The binder covered a patch made mostly of loops, with a short stretch of helix at one edge, on a peptidoglycan recognition protein family domain-containing protein from Actinomycetes. Arginines, a glutamate and exposed backbone made this a largely polar surface. Nothing here was made or tested in a lab: all structures and binding effects are predictions.

Target sequence: MQFVSRAQWGATPPRSDWRYVDGTRGVKIHYEGTAVPSDLPADHSRCAGRVRAIQAAHLADRNEGWIDIAYTAVVCPHGHVFEGRGAHHQTGANGGASLNRDHYAVCAMVGDSGLTEPTEAMLHGLRDAVEWLQRDGGAGPEIKGHRDGYATSCPGGPLYAWVQSGAPRPGGAPAVQPPAPQQPTGPDWPGVYLRATTHHEAARIWQQRMRDRGWPIDVDGWFGPASAEVARRFQEDCTTHGWPLSADGIVGPATWKASWERPVS

Starting minibinder, 75 residues: DLFGPDDALARRIYEKFLDYAQEQGLLDVLLSDDEAAIQAFVAQFREDDPDAVYTDEELQKGIDAAERARRRLQR

This is the structural model for those sequences.
Amino acid sequence: MQFVSRAQWGATPPRSDWRYVDGTRGVKIHYEGTAVPSDLPADHSRCAGRVRAIQAAHLADRNEGWIDIAYTAVVCPHGHVFEGRGAHHQTGANGGASLNRDHYAVCAMVGDSGLTEPTEAMLHGLRDAVEWLQRDGGAGPEIKGHRDGYATSCPGGPLYAWVQSGAPRPGGAPAVQPPAPQQPTGPDWPGVYLRATTHHEAARIWQQRMRDRGWPIDVDGWFGPASAEVARRFQEDCTTHGWPLSADGIVGPATWKASWERPVS
Amino acid sequence: DLFGPDDALARRIYEKFLDYAQEQGLLDVLLSDDEAAIQAFVAQFREDDPDAVYTDEELQKGIDAAERARRRLQR
């Protein structure tokens, strides 16, 4: 593993002490939710400066309240593992206190534009970071994306496909052929959980689908108690018809998928 | 209507409150009119989230958002 310590990349000290974690269930993979220069793989000398910029942006983010760079580690296109908060320290990046206790967070330097595909060296670096955290950080076996349990597009399509394939180390595993894509029967899940007090276009789209299925619901983009009750009853109905769902009144990816794909009965 | 365009901080704190309340089974407390119970919830939230370094005034914006949400749920 090519490890770059906080001192080596010029980290600012955290504003207050990190929270100790004895271990986690595993690691969640993140990306940069901004543009990353597509020519970054050609110039490793830029990578430390990018980590400093990420930290500066996180420290300046008053909305999140972050005390430091939110990631456990950051991996560049050259496969170097830059120390973030580090092993045995709770991440800030997963979306909330419980999500942050449950998984470390490792960010790859790919973006939503520019460099959007992980490099082979980066995938080696991500494996190195995960294995380091499993060995020395008490991380369990789970390797997930940020979007697994939080409403976000992170870590983007290409990197998430790698996560879903089991996060394999390049060059050592047989290629896994993806299944032939099914034609979608409804819109893709928009990455937004619909729950009490959600006001969003996705809520209106889902409300319209429930009305089309014959449920008594207003189509207004406000996911209130009436919407949550319809969601709960739909989830119970799905379970009794062989589509098992938790009847929690929250529309996530499984409930969203069932809303279009389960036959109308 | 729950948040204006300049309410990004209040929105984010309220989202954190919702996530925490859902996980802890305290959603009814967060959306109650019991001020003492809400203050106990906020104290628990602060203790459990090392990145929740907000002032009391900032946290009050999240509480005020919960109040608006409660009133909307009661329509």
């Amino acid at each position: 593993m090519q490890f770059v310590s906080r001192a080596q990349w010029g980290a600012t000290p955290p504003r207050s002490d990190w929270r100790y974690v004895d271990g986690t269930r595993g690691v969640k993979i993140h990306y940069e939710g901004t543009a990353v220069p597509s020519d970054l793989p050609a110039d490793h000398s830029r990578c430390a400066g990018r980590v400093r910029a990420i930290q500066a942006a996180h420290l300046a983010d008053r909305n999140e309240g972050w005390i430091d760079i939110a990631y456990t580690a950051v991996v560049c296109p050259h496969g170097h593992v830059f120390e973030g908060r580090g092993a045995h320290h709770q991440t800030g990046a997963n979306g909330g206190a419980s999500l942050n206790r449950d998984h470390y967070a490792v960010c790859a330097m790919v973006g939503d534009s520019g460099l959007t595909e992980p490099t082979e060296a980066m995938l080696h670096g991500l494996r190195d970071a995960v294995e380091w955290l499993q060995r020395d950080g008490g991380a369990g076996p789970e390797i997930k994306g940020h979007r697994d349990g939080y409403a976000t597009s992170c870590p983007g399509g290409p990197l998430y496909a790698w996560v879903q394939s089991g996060a394999p180390r390049p060059g050592g595993a047989p290629a896994v052929q993806p299944p032939a894509p099914q034609q979608p029967t409804g819109p893709d899940w928009p990455g937004v959980y619909l729950r009490a007090t959600t006001h969003h276009e996705a809520a209106r789209i889902w409300q319209q689908r429930m009305r089309d299925r014959g449920w008594p619901i207003d189509v207004d983009g406000w996911f209130g108690p009436a919407s949550a009750e319809v969601a709960r009853r739909f989830q119970e109905d799905c379970t009794t018809h062989g589509w098992p769902l938790s009847a929690d009144g929250i529309v996530g990816p499984a409930t969203w998928k069932a809303s279009w794909e389960r036959p109308v009965s | 209507d729950l948040f204006g365009p300049d309410d990004a901080l209040a929105r984010r704190i309220y989202e954190k409150f919702l996530d925490y309340a859902q996980e802890q089974g305290l959603l009814d407390v967060l959306l109650s009119d019991d001020e003492a119970a809400i203050q106990a919830f906020v104290a628990q939230f602060r203790e459990d989230d090392p990145d929740a370094v907000y002032t009391d005034e900032e946290l009050q914006k999240g509480i005020d958002a919960a109040e608006r949400a409660r009133r909307r749920l009661q329509r």

The binder gripped the target's R62–I67 loop with its first helix and the loop preceding its fourth helix. Each mutant was built on and compared with the reference, the best design up to that point.

## Mutant 1: L18K, D49V, D51G

In the binder's loop, D49 rested against target A97, while D51 lay on W66, hydrogen-bonded to the I67 backbone and formed a salt bridge with R85. Helical L18 grazed target A196. The mutant was predicted to bind far more weakly and could not be placed reliably. Glycine supplies none of D51's side-chain interactions, a plausible cause.

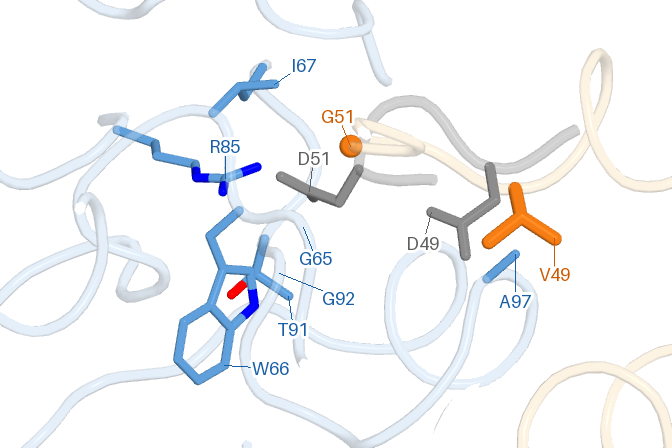
D51G and D49V near target W66, I67, R85 and A97, with old side chains gray, new ones orange and target residues blue. These views use one predicted model apiece and draw its polar contacts as dashes; some don't hold up in repeat predictions, and the text doesn't count them.

## Mutant 2: Q22E, D49N, A52V

Binder Q22 brushed target I250, D49 met A97, and loop residue A52 had no lasting partner. The predicted effect was strongly negative, leaving the pose uncertain. These sparse contacts do not explain why.

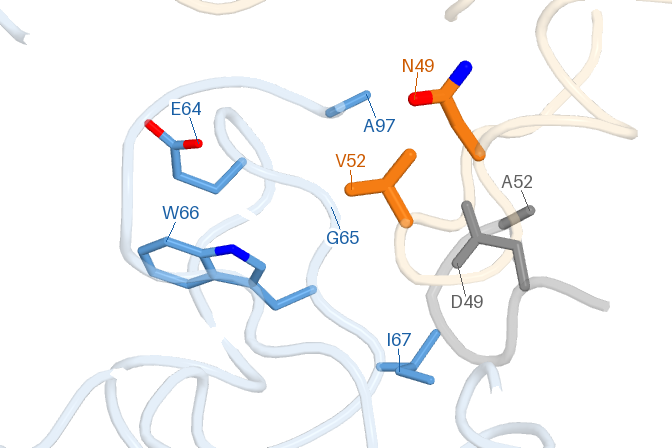
A52V and D49N beside target E64–I67 and A97.

## Mutant 3: L9E, R12Y, L73M

On the first helix, L9 leaned on target N63, and R12 engaged N63, E64, G95 and Y150. L73 skimmed target P225. The modelled interaction got much weaker, with no dependable pose. Tyrosine cannot replace R12's salt bridge to target E64, and E9 may have added repulsion.

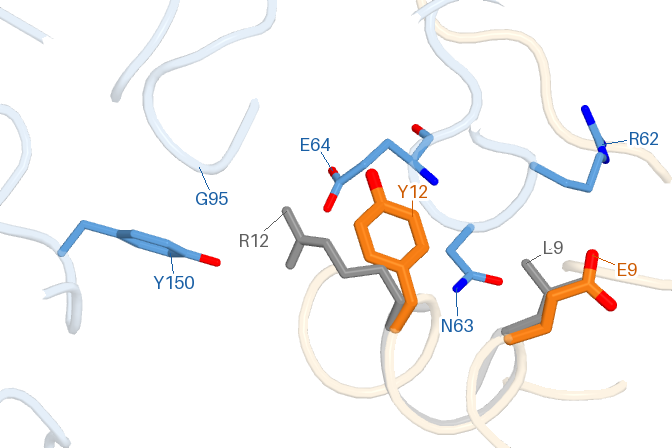
R12Y and L9E with target R62–E64, G95 and Y150.

## Mutant 4: L18Q, D49W, R72Y

Binder L18 lay at the fringe by target A196, D49 touched A97, and R72 had no regular contact. This mutant outperformed the starting design in silico and became the reference.

W49 still met target A97, while Q18 and Y72 had no steady partners. The binder shifted, gaining hydrogen bonds from the D48 and A52 backbones to target R19 and G65, and contact between V53 and target R15. Losses included K16's salt bridge with target E64. A better-seated loop may explain the gain, but no single mutation can be credited.

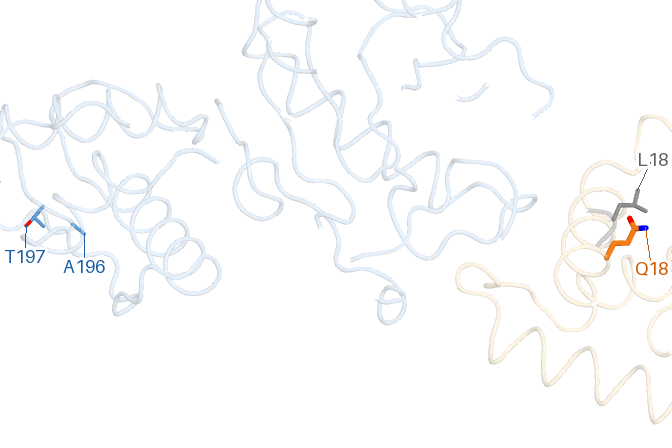
L18Q near target A196 and T197.

## Mutant 5: L9R, W49E, A52Y

Binder L9 sat against target N63, W49 against A97, and A52 shared a backbone hydrogen bond with G65. Predicted binding was far weaker, and no clear pose emerged. Tyrosine may be too bulky where the two backbones meet.

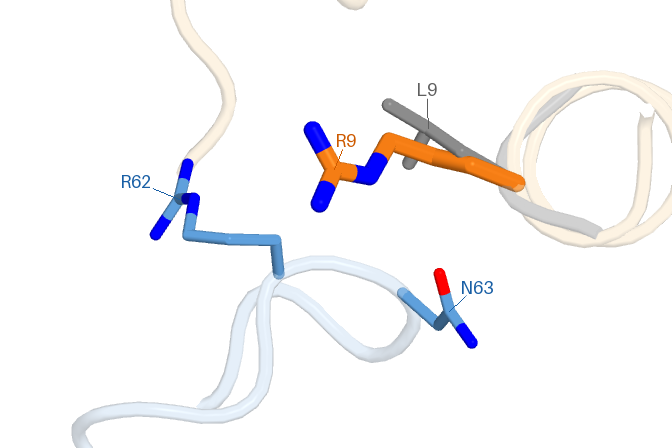
L9R beside target R62 and N63.

## Mutant 6: L9F, Y54W, D56P

Loop residue Y54 covered target N63–G65 and hydrogen-bonded to the N63 and E64 backbones. L9 touched target N63, and D56 had no stable partner. The mutant underperformed badly in silico. W54 bonded to the target's R62 backbone instead, and F9 reached R62, but binder R12, K16 and D51 each lost a bond to target backbone. The larger rings may have disturbed that network.

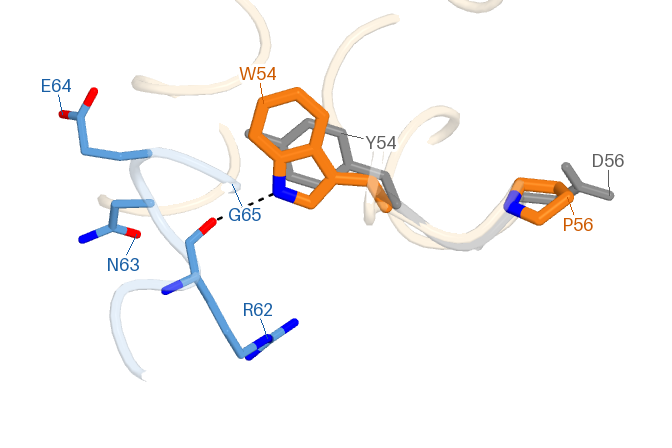
Y54W and D56P with target R62–G65.

## Mutant 7: W49D, V53F, Y72R

Two mutations restored starting residues, replacing W49, on target A97, and Y72, which had no steady contact. Loop residue V53 touched target R15, G65 and I67, and its backbone bonded to R62 and G65. The mutant was predicted to bind more tightly and took over as the reference, carrying L18Q and V53F forward.

F53 kept both hydrogen bonds and spread across target R15, S16 and I67, while D49 stayed on A97. Binder E47 regained a backbone bond to target R19, and A52 lost its bond to G65. The ring probably covered this patch better than valine, though the reversions may have contributed.

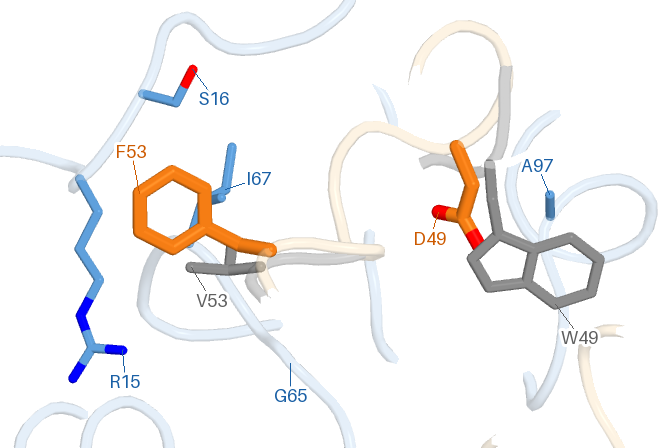
V53F and W49D with target R15, S16, G65, I67 and A97.

## Mutant 8: E15V, A52N, T55I

Binder E15, A52 and T55 made only glancing contact with target Y150, G65 and R62, respectively. The predicted effect was sharply negative, with no trustworthy pose. Position 52 may have little room, but the contacts leave the cause open.

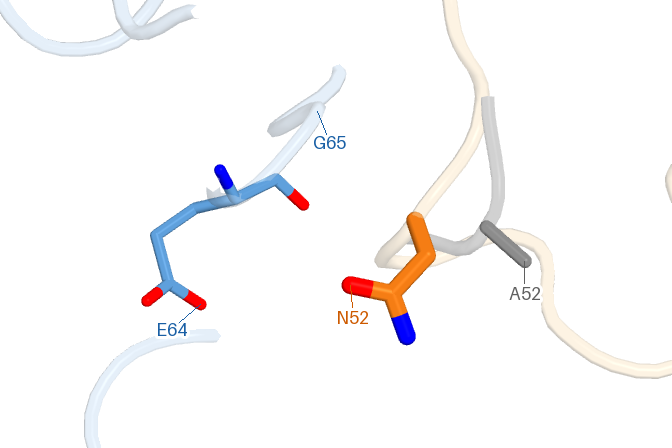
A52N beside target E64 and G65.

## Mutant 9: E15Q, D49M, E58D

Binder E15 brushed target Y150, D49 lay on A97, and E58 in the fourth helix paired with R62. The modelled interaction weakened. D58 kept the salt bridge, but Q15 lost contact and M49 only grazed target R19 and A97. The pose moved, and F53 lost target S16 and its bond to R62, suggesting a less well seated loop.

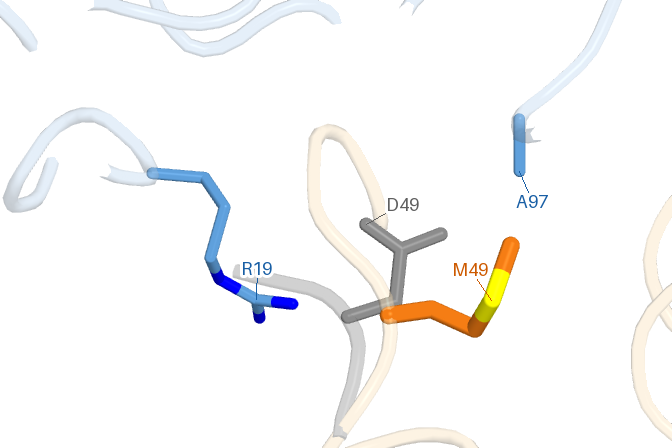
D49M near target R19 and A97.

## Mutant 10: A8E, E15K, Y54E

Binder A8 and E15 lightly touched target N63 and Y150, while Y54 lay across N63–G65. Binding was predicted to be much weaker, and the placement became unreliable. Glutamate at 54 removed the ring and would put negative charge near target E64, both likely costs.

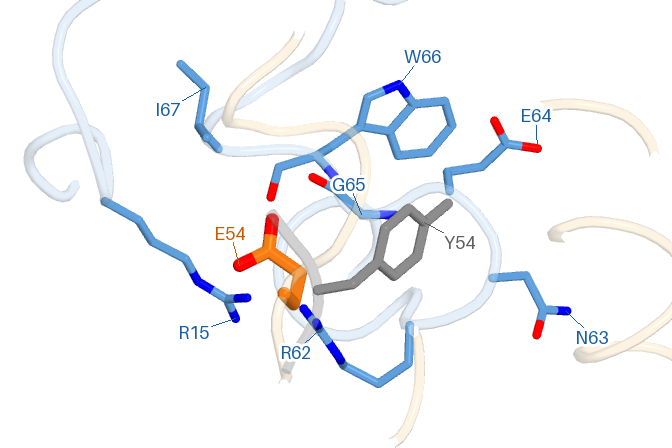
Y54E with target R15 and R62–I67.

## Mutant 11: A8R, K16E, P50V

Binder A8 skimmed target N63, K16 bonded to the E64 backbone, and P50 rested on R19. In silico, the mutant fell far below the reference. R8 remained peripheral and V50 added contact with target I67, but E16 sat close to target E64, probably repelling it. Losing proline may also have loosened the loop.

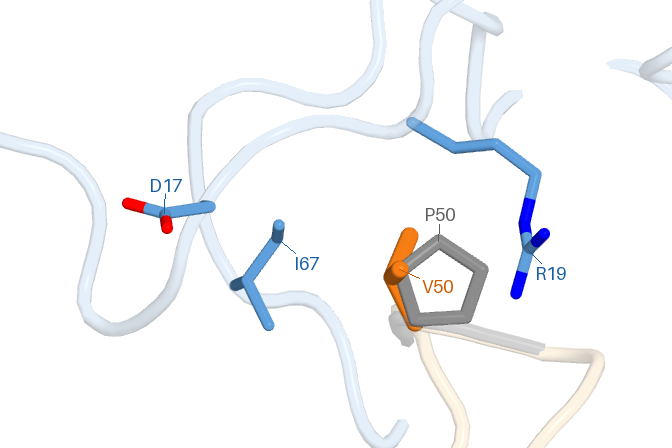
P50V with target D17, R19 and I67.

## Mutant 12: E15Y, D48K, F53Y

Binder E15 grazed target Y150, D48's backbone bonded to R19, and F53 covered R15, S16 and I67. The predicted effect was negative. In a shifted pose, Y15 made only faint contacts and Y53 lost target S16. K48 kept the backbone bond, though its positive charge may suit target R19 poorly.

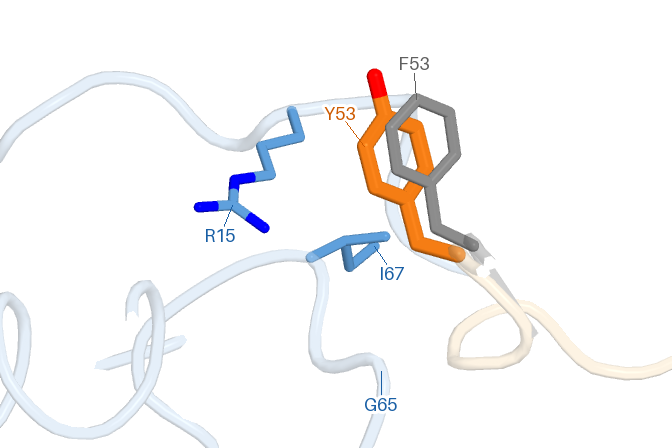
F53Y with target R15, G65 and I67.

## Mutant 13: L9E, Q44V, A52L

Binder L9 contacted target N63, A52 brushed G65, and Q44 in the third helix had no consistent partner. The modelled interaction became far weaker, without a credible pose. Charge at 9 or bulk at 52 could be responsible, as both had appeared in earlier large losses.

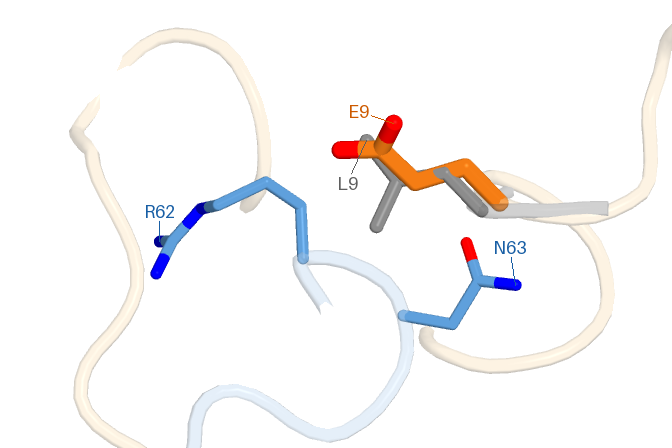
L9E beside target R62 and N63.

## Mutant 14: E47D, F53Y, Y54F

Binder E47 bonded through its backbone to target R19, F53 lay on R15, S16 and I67, and Y54 bonded to the N63 and E64 backbones. This combination was predicted to bind more weakly. D47 and Y53 preserved the old contacts. F54 stayed in place but lost both hydrogen bonds, pointing to the missing hydroxyl. Binder R12 and K16 also lost bonds to target backbone.

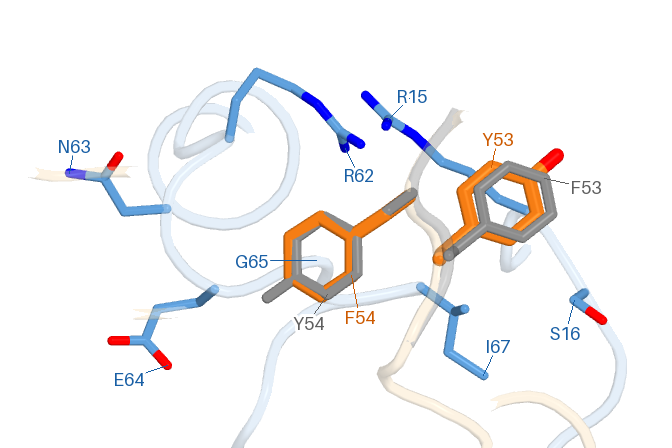
F53Y and Y54F with target R15, S16, R62–G65 and I67.

## Mutant 15: R12K, D49T, E58L

Binder R12 engaged target N63, E64 and G95, D49 touched A97, and E58 paired with R62. The mutant underperformed by a wide margin in silico. The pose shifted, and K12 kept the target's E64 but lost N63 and G95. T49 lost contact, and L58 could form no salt bridge. Lysine's single amine seemed an incomplete substitute for arginine's broader bonding group.

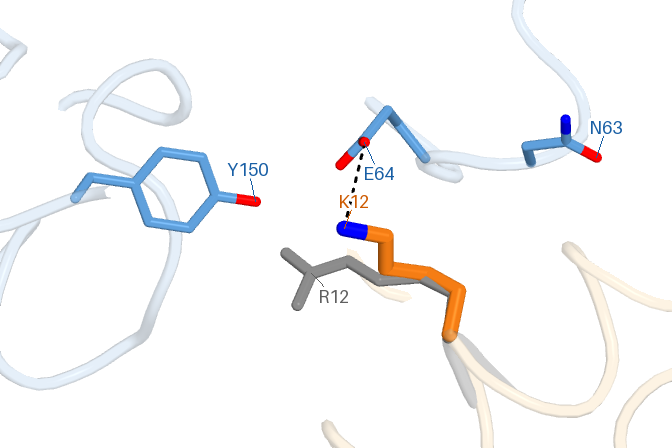
R12K with target N63, E64 and Y150.

## Mutant 16: D48E, D49E, Y54E

Binder D48 bonded to target R19, D49 met A97, and Y54 covered N63–G65. The predicted effect was heavily negative, and the binder had no well-defined position. Losing the tyrosine was again a likely cause.

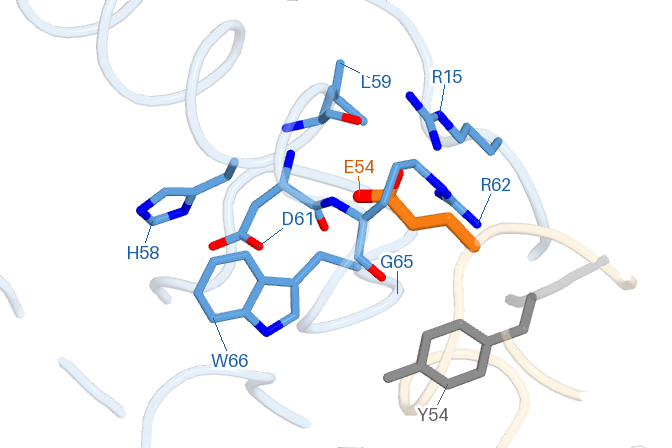
Y54E with target R15, H58, L59, R62, G65 and W66.

## Mutant 17: I38L, E47D, Y54F

Binder I38 had no steady target contact, E47's backbone bonded to target R19, and Y54 bonded to the N63 and E64 backbones. The modelled interaction got weaker. L38 stayed off the interface and D47 kept its bond, while F54 again lost both of tyrosine's. Other contacts were reshuffled, but the repeat supported a role for the hydroxyl.

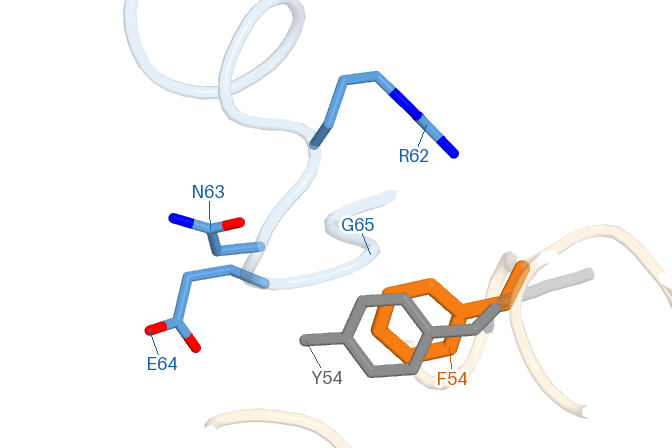
Y54F with target R62–G65.

## What the target wants

Mutant 7 was the best overall. It differed from the start only by L18Q and V53F, and was predicted to bind far more tightly, with a confidently modelled interface.

Final sequence: DLFGPDDALARRIYEKFQDYAQEQGLLDVLLSDDEAAIQAFVAQFREDDPDAFYTDEELQKGIDAAERARRRLQR

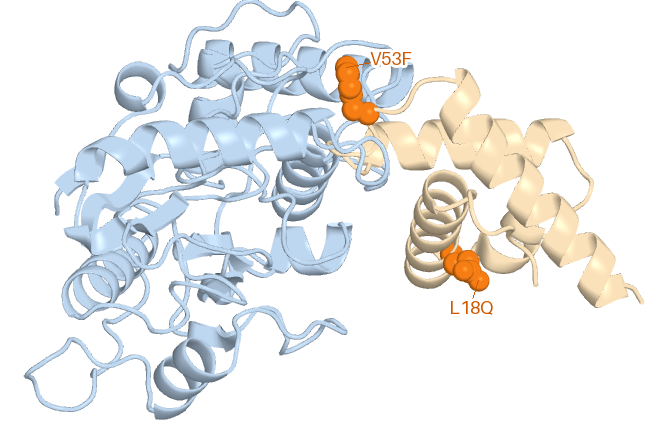
The final complex, with the target pale blue, the binder pale orange and side chains that differ from the start as orange spheres.

The predictions favor a binder that satisfies the target's exposed R62–I67 backbone and complements nearby charges. On the first helix, that means leucine at 9 against target N63, with arginine at 12 and lysine at 16 by E64. In the loop, it means phenylalanine at 53 over target R15, S16 and I67, and tyrosine at 54, hydroxyl included, along N63–G65. Acidic binder residues D51, E58 and E23 pair with target R85, R62 and R101, while the backbone at 47 and 48, together with P50, holds target R19.

The predictions disfavor acids at binder positions 9, 16 and 54, anything larger than alanine at 52, and removing the charges at 12, 51 or 58. Because mutations always came in threes, these preferences are inferences from combined changes.